# Substitutions in a minibinder against CheD

The target was the bacterial protein CheD, a probable chemoreceptor glutamine deamidase: MAQIIVGVADLKISNSREDLLVTYALGSCLAVVVFDSRACVGGMLHFMLAESSMDPRKAELRPAMFADTGIPLLFKSCYRLGADKRRMTVKIIGGAAILDRENRFRIGHRNIAAARKIFWKNKVFIDGEDTGGNFDRTVRLDMSTGTTSVSNAGGYNKIL

The starting design was a minibinder of 63 residues: MSKEEFLKSIIQLLDNMYDFYGIADPELLEKRKRQAKKLVETKDEEEVVSIILISVADDVLNQ

Co-folded model of the target and the binder:
């Protein structure tokens, strides 16, 4: 089983059943996990910020940093490997308030809202959510099963 | 919110993000705090938050 690490402001795709996609350190950031079991294509995006208008130049250089540039890029990248929007499952994970203690800046909430808005406008159903709260998350996509699992060091463990 | 309360909140956010991402660079953290202090003098809250978040994102990526 080959481990593919998805870094902060990054995305990865796979078409191998031997791959495990992993992203760590989801605080206020959001992970988007997609999988097409028929095509054997999966992808994981770890974005930090909701809107590319915050820094359009950064969005050109690192589109995975923002929801509104990273999510389209994730889907287009999966399409290039043969995925079909109508078959793809979509899960969103993260957006906690642990860095923004009193939720003063609403960073996690803005990320969750941005993802929901993008998917709603594009007629994409969100098949699972594990968002909000006050704890960090690690997300894994097992390409052999299409299973998305969420955990943290404090014993949290959930299958989406 | 007063500028002083806002600045205090931004400084707390910087501390939390550096701790969470494990950025062990006290000089860089102090540089970001000085940056925030200057920005609060001339920019509105939304601009300051945006600039600081982008700066920290860069710090995370460059460690």
């Amino acid at each position: 089983m080959a481990q593919i690490i998805v870094g902060v402001a990054d995305l990865k795709i796979s078409n191998s059943r031997e791959d495990l996609l992993v992203t760590y350190a989801l605080g206020s950031c959001l992970a988007v996990v997609v999988f097409d079991s028929r095509a054997c294509v999966g992808g994981m995006l770890h974005f930090m910020l909701a809107e590319s208008s915050m820094d359009p130049r950064k969005a050109e250089l690192r589109p995975a940093m923002f929801a509104d540039t990273g999510i389209p890029l994730l889907f287009k990248s999966c399409y290039r490997l043969g995925a079909d929007k109508r078959r793809m499952t979509v899960k969103i994970i993260g957006g906690a308030a642990i860095l923004d203690r009193e939720n003063r800046f609403r960073i996690g909430h803005r990320n969750i809202a941005a993802a929901r808005k993008i998917f709603w406008k594009n007629k994409v159903f969100i098949d699972g959510e594990d968002t909000g709260g006050n704890f960090d998350r690690t997300v894994r996509l097992d390409m052999s099963t299409g299973t998305t699992s969420v955990s943290n060091a404090g014993g949290y463990n959930k299958i989406l | 919110m007063s500028k002083e309360e806002f600045l205090k909140s931004i400084i707390q956010l910087l501390d939390n993000m550096y701790d969470f991402y494990g950025i062990a660079d006290p000089e860089l953290l102090e540089k970001r705090k000085r940056q925030a202090k200057k920005l609060v003098e001339t920019k509105d809250e939304e601009e300051v938050v945006s600039i600081i978040l982008i700066s920290v994102a860069d710090d995370v990526l460059n460690q």

The binder met CheD mainly through its first and third helices. On helix 1, F6, S9, I10 and L13 gathered around target F105, N16 hydrogen-bonded to the backbone of target L99, and F20 lay among the target loops bearing A25, G27, I98, L99 and D136. Helix 3 ran across a largely hydrophobic stretch of the target formed by V8, M48, L49, M65, F66 and I107. The target's basic residues K58, R62, R104 and R110 also lay within reach.

All structures and binding effects described here were predicted by computation, and none was measured in an experiment. Each step was compared with its parent, the best design up to that point.

## Step 1: F20L, D58E and L61I

Together, F20L, D58E and L61I were predicted to destabilize the complex. The smaller leucine at binder position 20 still reached target A25, L99 and D136 but lost G27 and I98. On helix 3, E58 kept the salt bridge to target K58, and I61 stayed against target R62. Poorer filling of the space between the loops was a plausible cause, although F20L was not tested alone. The starting design remained the parent.

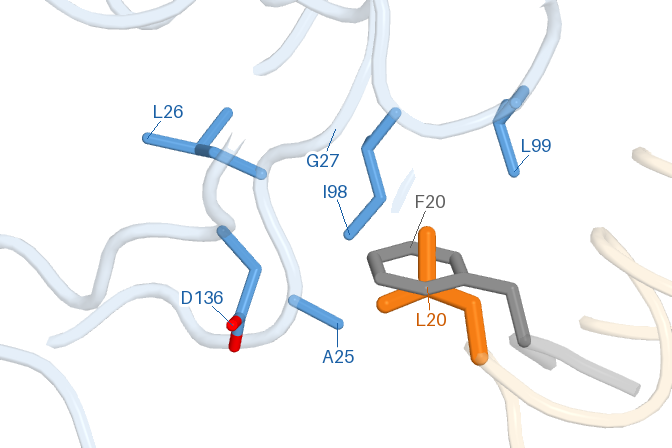
F20L near target A25, G27, I98, L99 and D136, with the old side chain in gray, the new one in orange and target residues in blue. These views use one predicted model apiece and draw its polar contacts as dashes; a bond that most other predictions lack is treated as absent in the text.

## Step 2: I54Y, A57V and L61F

Predicted affinity was much lower with I54Y, A57V and L61F, and the set was dropped. Each enlarged a side chain on helix 3. The tyrosine added contact with target M54 and a hydrogen bond to the backbone of target E51, while the valine gained target L49 and the phenylalanine target A9. These gains did not explain the result, though the combined bulk may have kept the helix from seating comfortably.

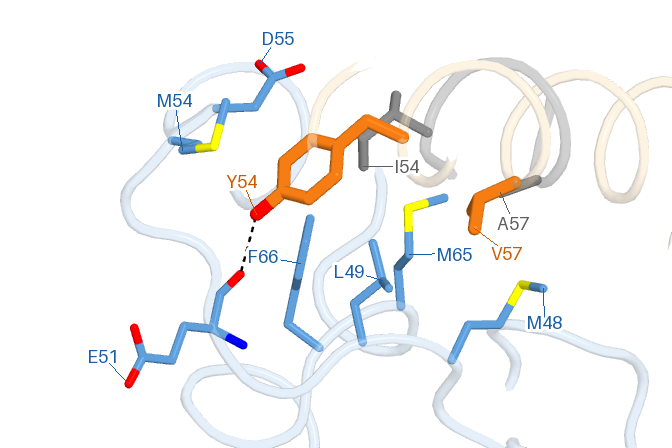
I54Y and A57V with target M48, L49, E51, M54, D55, M65 and F66.

## Step 3: N16Q, E46L and L61S

The combination of N16Q, E46L and L61S was predicted to be severely damaging. Glutamine, one methylene longer than asparagine, lost the hydrogen bond from helix 1 to the backbone of target L99 and only grazed that residue. Binder S61 exchanged packing against target R62 for a hydrogen bond, and position 46 remained marginal to target R110. The losses at 16 and 61 were the likelier causes, and the parent was kept.

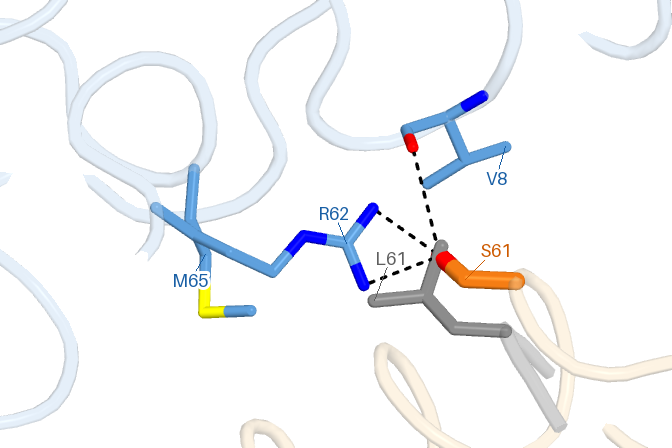
L61S beside target V8, R62 and M65.

## Step 4: L61R

On its own, L61R was predicted to stabilize the complex, and the variant became the parent. Like the leucine, the arginine near the end of helix 3 lay against target R62, but it also hydrogen-bonded to the backbone of target V8. That bond apparently outweighed the cost of bringing positive charges together. Helix 1 may have contributed too, since F20 gained target L26 and Y21 gained target A25 and M48.

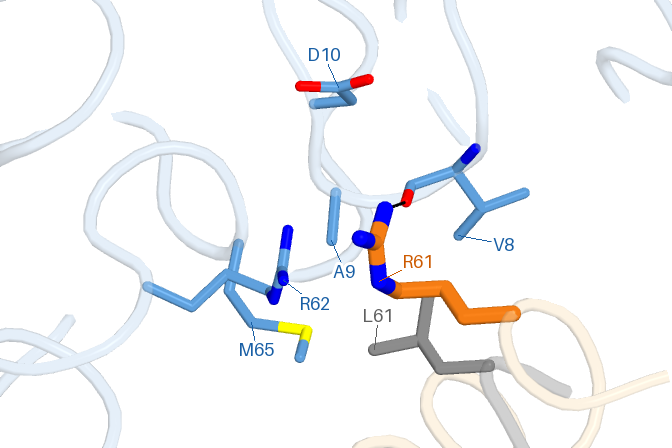
L61R with target V8, A9, D10, R62 and M65.

## Step 5: E47A, S50N and R61E

Introducing E47A, S50N and R61E lowered predicted affinity, so none was retained. Binder E61 formed a salt bridge with target R62 but gave up the bond to the target V8 backbone, which a glutamate carboxylate cannot donate. Earlier in helix 3, A47 lost a faint contact with target M54, while N50 touched that methionine as the serine had. The backbone bond may have been worth more than charge pairing, but the accompanying substitutions left this uncertain.

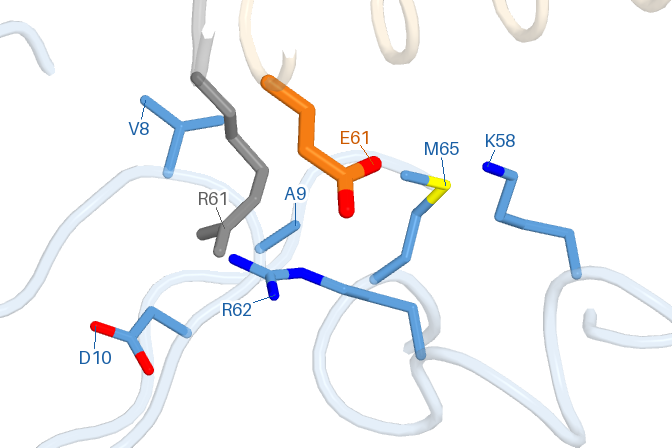
R61E near target V8, D10, K58 and R62.

## Step 6: E46S, L53M and D58S

E46S, L53M and D58S were jointly predicted to be damaging and were not carried forward. In this parent, helix 3 made salt bridges from E46 to target R110 and from D58 to target K58, and the short, neutral serines kept neither. Binder M53 preserved contact with target L49 and I107 and added M48. Any benefit from that packing seemed too small to repay the lost charge pairs.

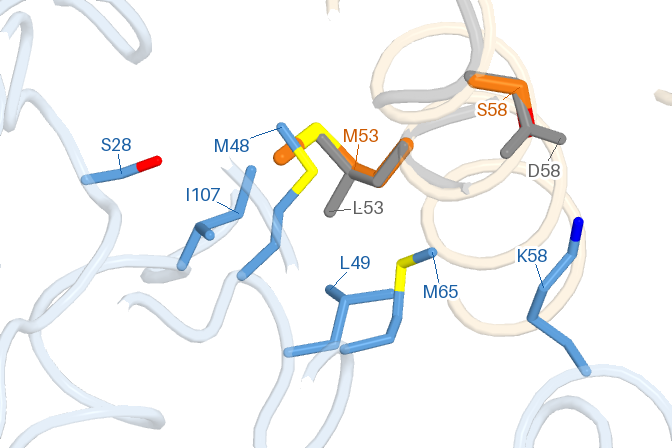
L53M and D58S among target M48, L49, K58, M65 and I107.

## Step 7: L53R

The single substitution L53R was predicted to destabilize the complex greatly. The leucine on helix 3 had rested against target L49 and I107, whereas the arginine could not be placed reliably. The probable difficulty was forcing a long, charged side chain into a hydrophobic patch. Leucine stayed.

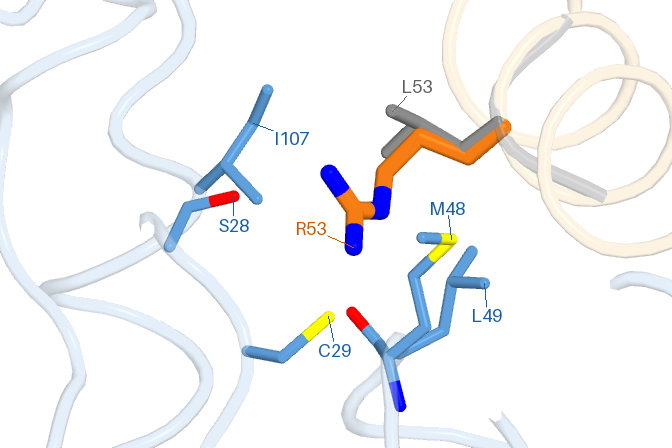
L53R laid onto the parent's pose, with target S28, C29, M48, L49 and I107.

## Step 8: F20N

With F20N, predicted affinity was far lower, and the parent stood. The asparagine on helix 1 hydrogen-bonded to the backbone of target A25 and still touched L99, but the ring's contacts with target L26, G27 and D136 disappeared. Neither the new bond nor added packing elsewhere compensated. In agreement with step 1, this site appeared to need a large hydrophobic side chain.

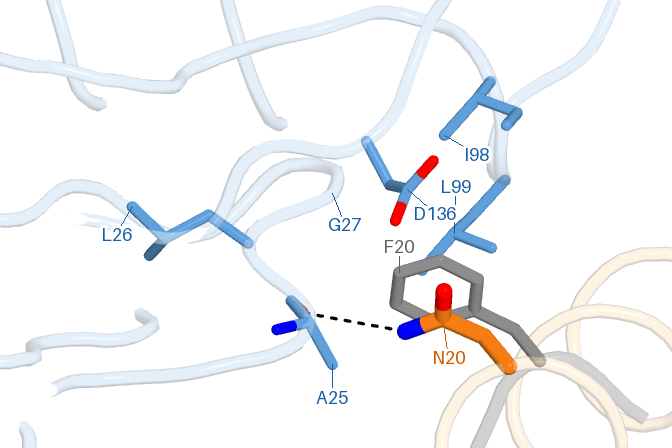
F20N with target A25, L26, G27, I98, L99 and D136.

## Step 9: F6Y, Y21R and E46L

Combining F6Y, Y21R and E46L was predicted to be highly damaging. Binder Y6 maintained contact with target F105. R21, also on helix 1, replaced the tyrosine's packing against target A25 and M48 with a hydrogen bond to the A25 backbone. Binder L46 touched target R110 but could not pair with its charge, and binder L13 lost target I107. Any of these losses could have mattered, and the variant was discarded.

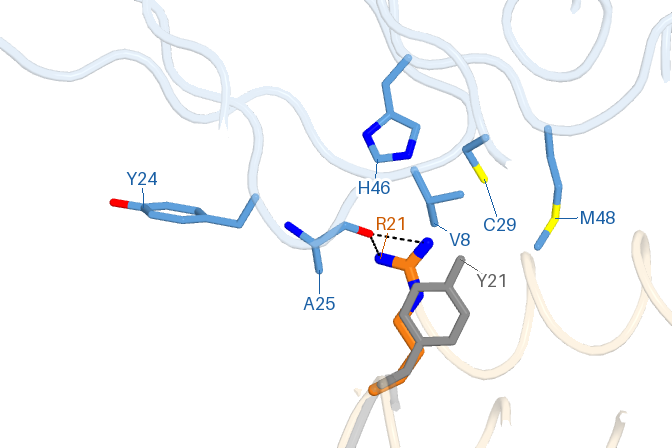
Y21R near target V8, Y24, A25 and M48.

## Step 10: S9E, E46D and S50A

As a group, S9E, E46D and S50A were predicted to be advantageous, and they joined R61 in a new parent. E9 on helix 1 stayed against target F105 but lost the serine's hydrogen bond to target R104. On helix 3, D46 preserved the salt bridge to target R110, and A50 still met target M54. Nearby, binder V49 gained target I107 and binder L53 gained target M48. Alanine suits both a helix and a nonpolar neighbor, so helix 3 may have settled more snugly, but no substitution could be credited individually.

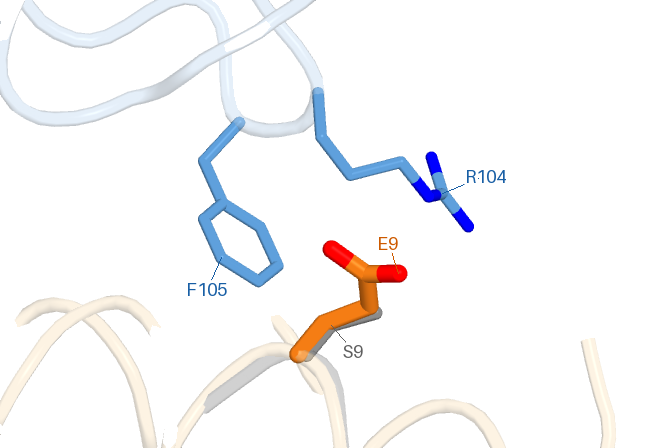
S9E beside target R104 and F105.

## Step 11: I10D, N16I and Y21I

Predicted affinity fell sharply with I10D, N16I and Y21I, leaving the parent in place. The new residues on helix 1 had no dependable placement, so any explanation rested on what they replaced. Aspartate put a charge where isoleucine had met target F105. Isoleucine at 16 could not supply a side-chain hydrogen bond to target L99, and at 21 it removed a ring that had spanned target V8, A25 and M48.

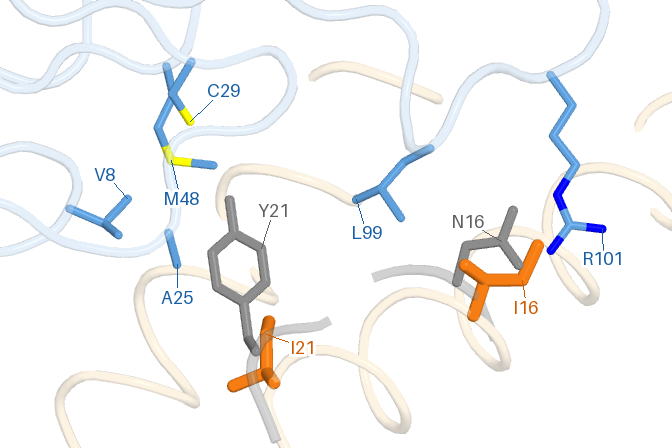
Y21I and N16I with target V8, A25, M48, L99 and R101.

## Step 12: V60I

V60I was predicted to be tolerated, with no clear gain, and was not adopted. Both side chains met target V8 from the end of helix 3. Elsewhere, binder E9 gained a salt bridge to target R101 while binder Y21 lost target M48. The extra carbon seemed to offer little.

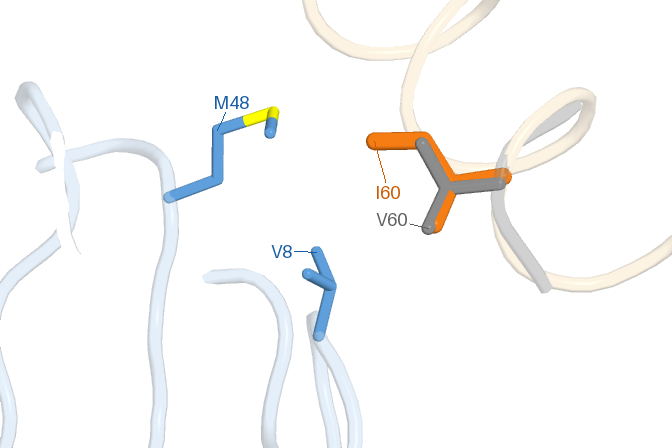
V60I next to target V8 and M48.

## Step 13: R61L

The reversion R61L was predicted to destabilize the complex. Leucine kept contact with target R62 and removed the like-charge pairing, but it lost the bond to the target V8 backbone. Binder F20, Y21 and I54 also lost target L26, M48 and L49, respectively. The result mirrored step 4, and arginine was retained.

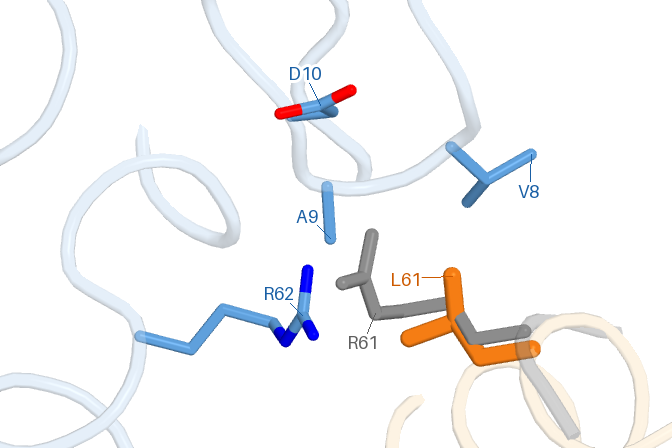
R61L with target V8, A9, D10 and R62.

## Step 14: R61F

R61F gave lower predicted affinity than the parent and was set aside. The ring lay against target R62, and binder D58 gained a salt bridge to that residue, but the bond to target V8 was again absent. Size and packing alone apparently could not replace a side chain able to donate that hydrogen bond.

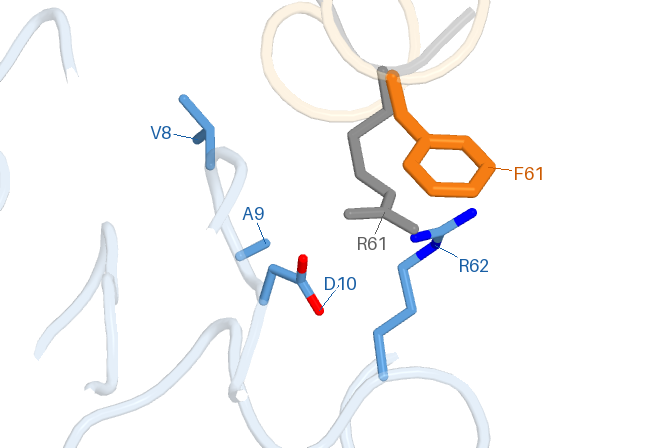
R61F with target V8, A9, D10 and R62.

## Step 15: L53V, I54A and V60A

After L53V, I54A and V60A, predicted affinity was about unchanged, and the parent was kept. All shortened side chains on helix 3. V53 held target M48 and L49 but lost I107; A54 kept target K58 and gained M65 while losing L49, D55 and F66; and A60 only brushed target V8. Meanwhile, binder A50 reached target L49, and binder R61 gained packing with target V8 and a salt bridge to target D10. These new contacts may have offset the losses.

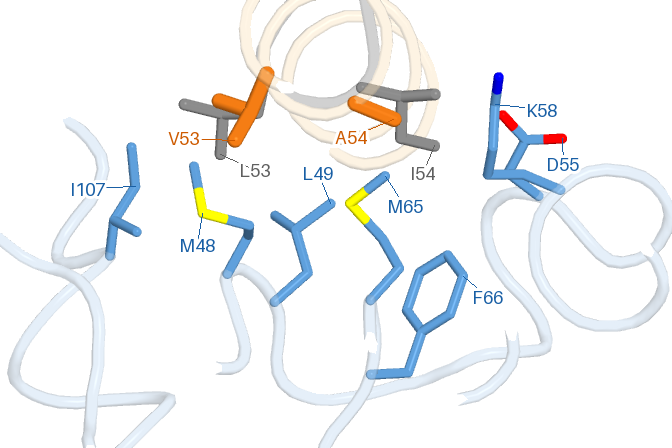
I54A and L53V among target M48, L49, D55, K58, M65, F66 and I107.

## Step 16: E45R

The charge reversal E45R was predicted to be tolerated but brought no advantage, so E45 stayed. This helix 3 glutamate had formed a salt bridge with target R104 in the starting design, yet scarcely reached it in the current parent. The arginine made no lasting contact with the target, which suggested that little depended on this position.

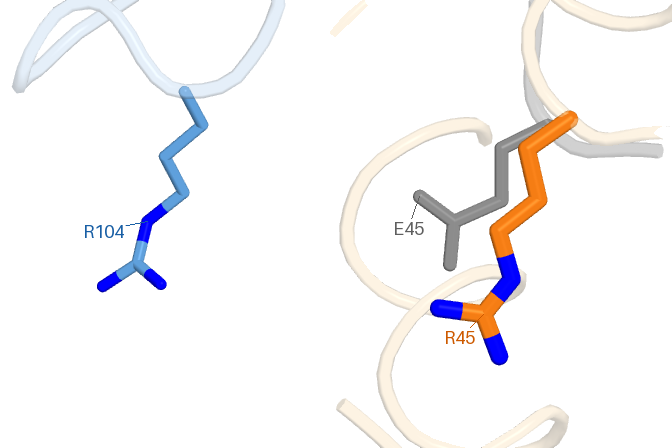
E45R near target R104.

## Step 17: E9W

E9W was predicted to be strongly damaging and was rejected. The tryptophan kept target F105, added target D100 and hydrogen-bonded to the backbone of target R101. Binder Q12 and E45 also gained contacts. However, binder I10 and L13 both lost target F105, and L13 lost target I107 as well. The bulky ring seemed to have won its new contacts at the expense of the hydrophobic packing of helix 1.

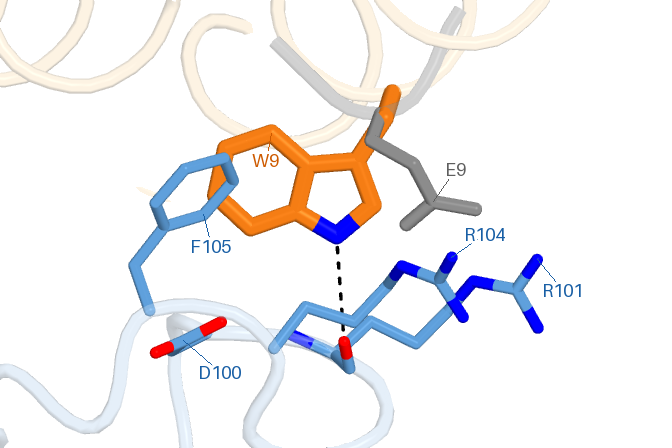
E9W with target D100, R101, R104 and F105.

## The resulting design

The best design came from step 10. It carried S9E, E46D, S50A and L61R, its interface was modelled with confidence, and its predicted affinity was higher than that of the starting design.

Its sequence was: MSKEEFLKEIIQLLDNMYDFYGIADPELLEKRKRQAKKLVETKDEDEVVAIILISVADDVRNQ

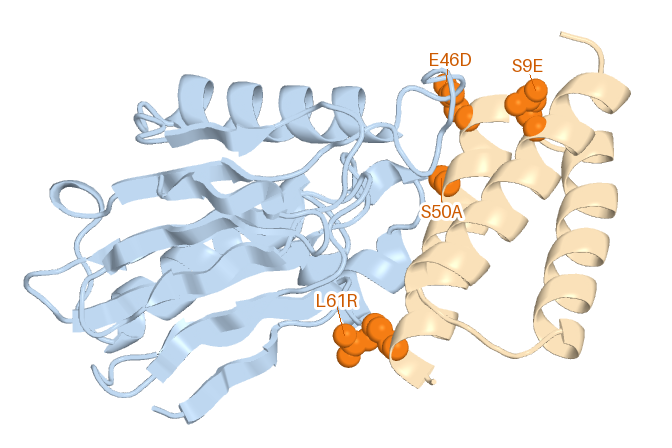
The whole final complex, with the target in pale blue, the binder in pale orange and the side chains that differ from the start as orange spheres.

## What CheD wanted from a binder

On helix 1, the predictions favored phenylalanine at 20 to fill the space among target A25, L26, G27, L99 and D136. They also supported keeping hydrophobic F6, I10 and L13 around target F105, with no bulky ring at binder position 9. Asparagine at 16, bonded to the target L99 backbone, and tyrosine at 21, against target V8, A25 and M48, appeared worth preserving, although both were changed only alongside other residues.

On helix 3, the predictions favored a nonpolar residue at 53 against target M48 and L49, and arginine at 61 to reach the target V8 backbone. Combined substitutions pointed to acidic residues at 46 and 58, opposite target R110 and K58, and the best design had a small alanine at 50. Positions 45 and 60 were permissive, and smaller nonpolar residues at 53, 54 and 60 were tolerated together.

The clearest things to avoid, on these predictions, were arginine at 53, a small polar residue at 20, tryptophan at 9, and the simultaneous enlargement of 54, 57 and 61. New contacts generally failed to help when they cost the established hydrophobic packing or a hydrogen bond to the target's backbone.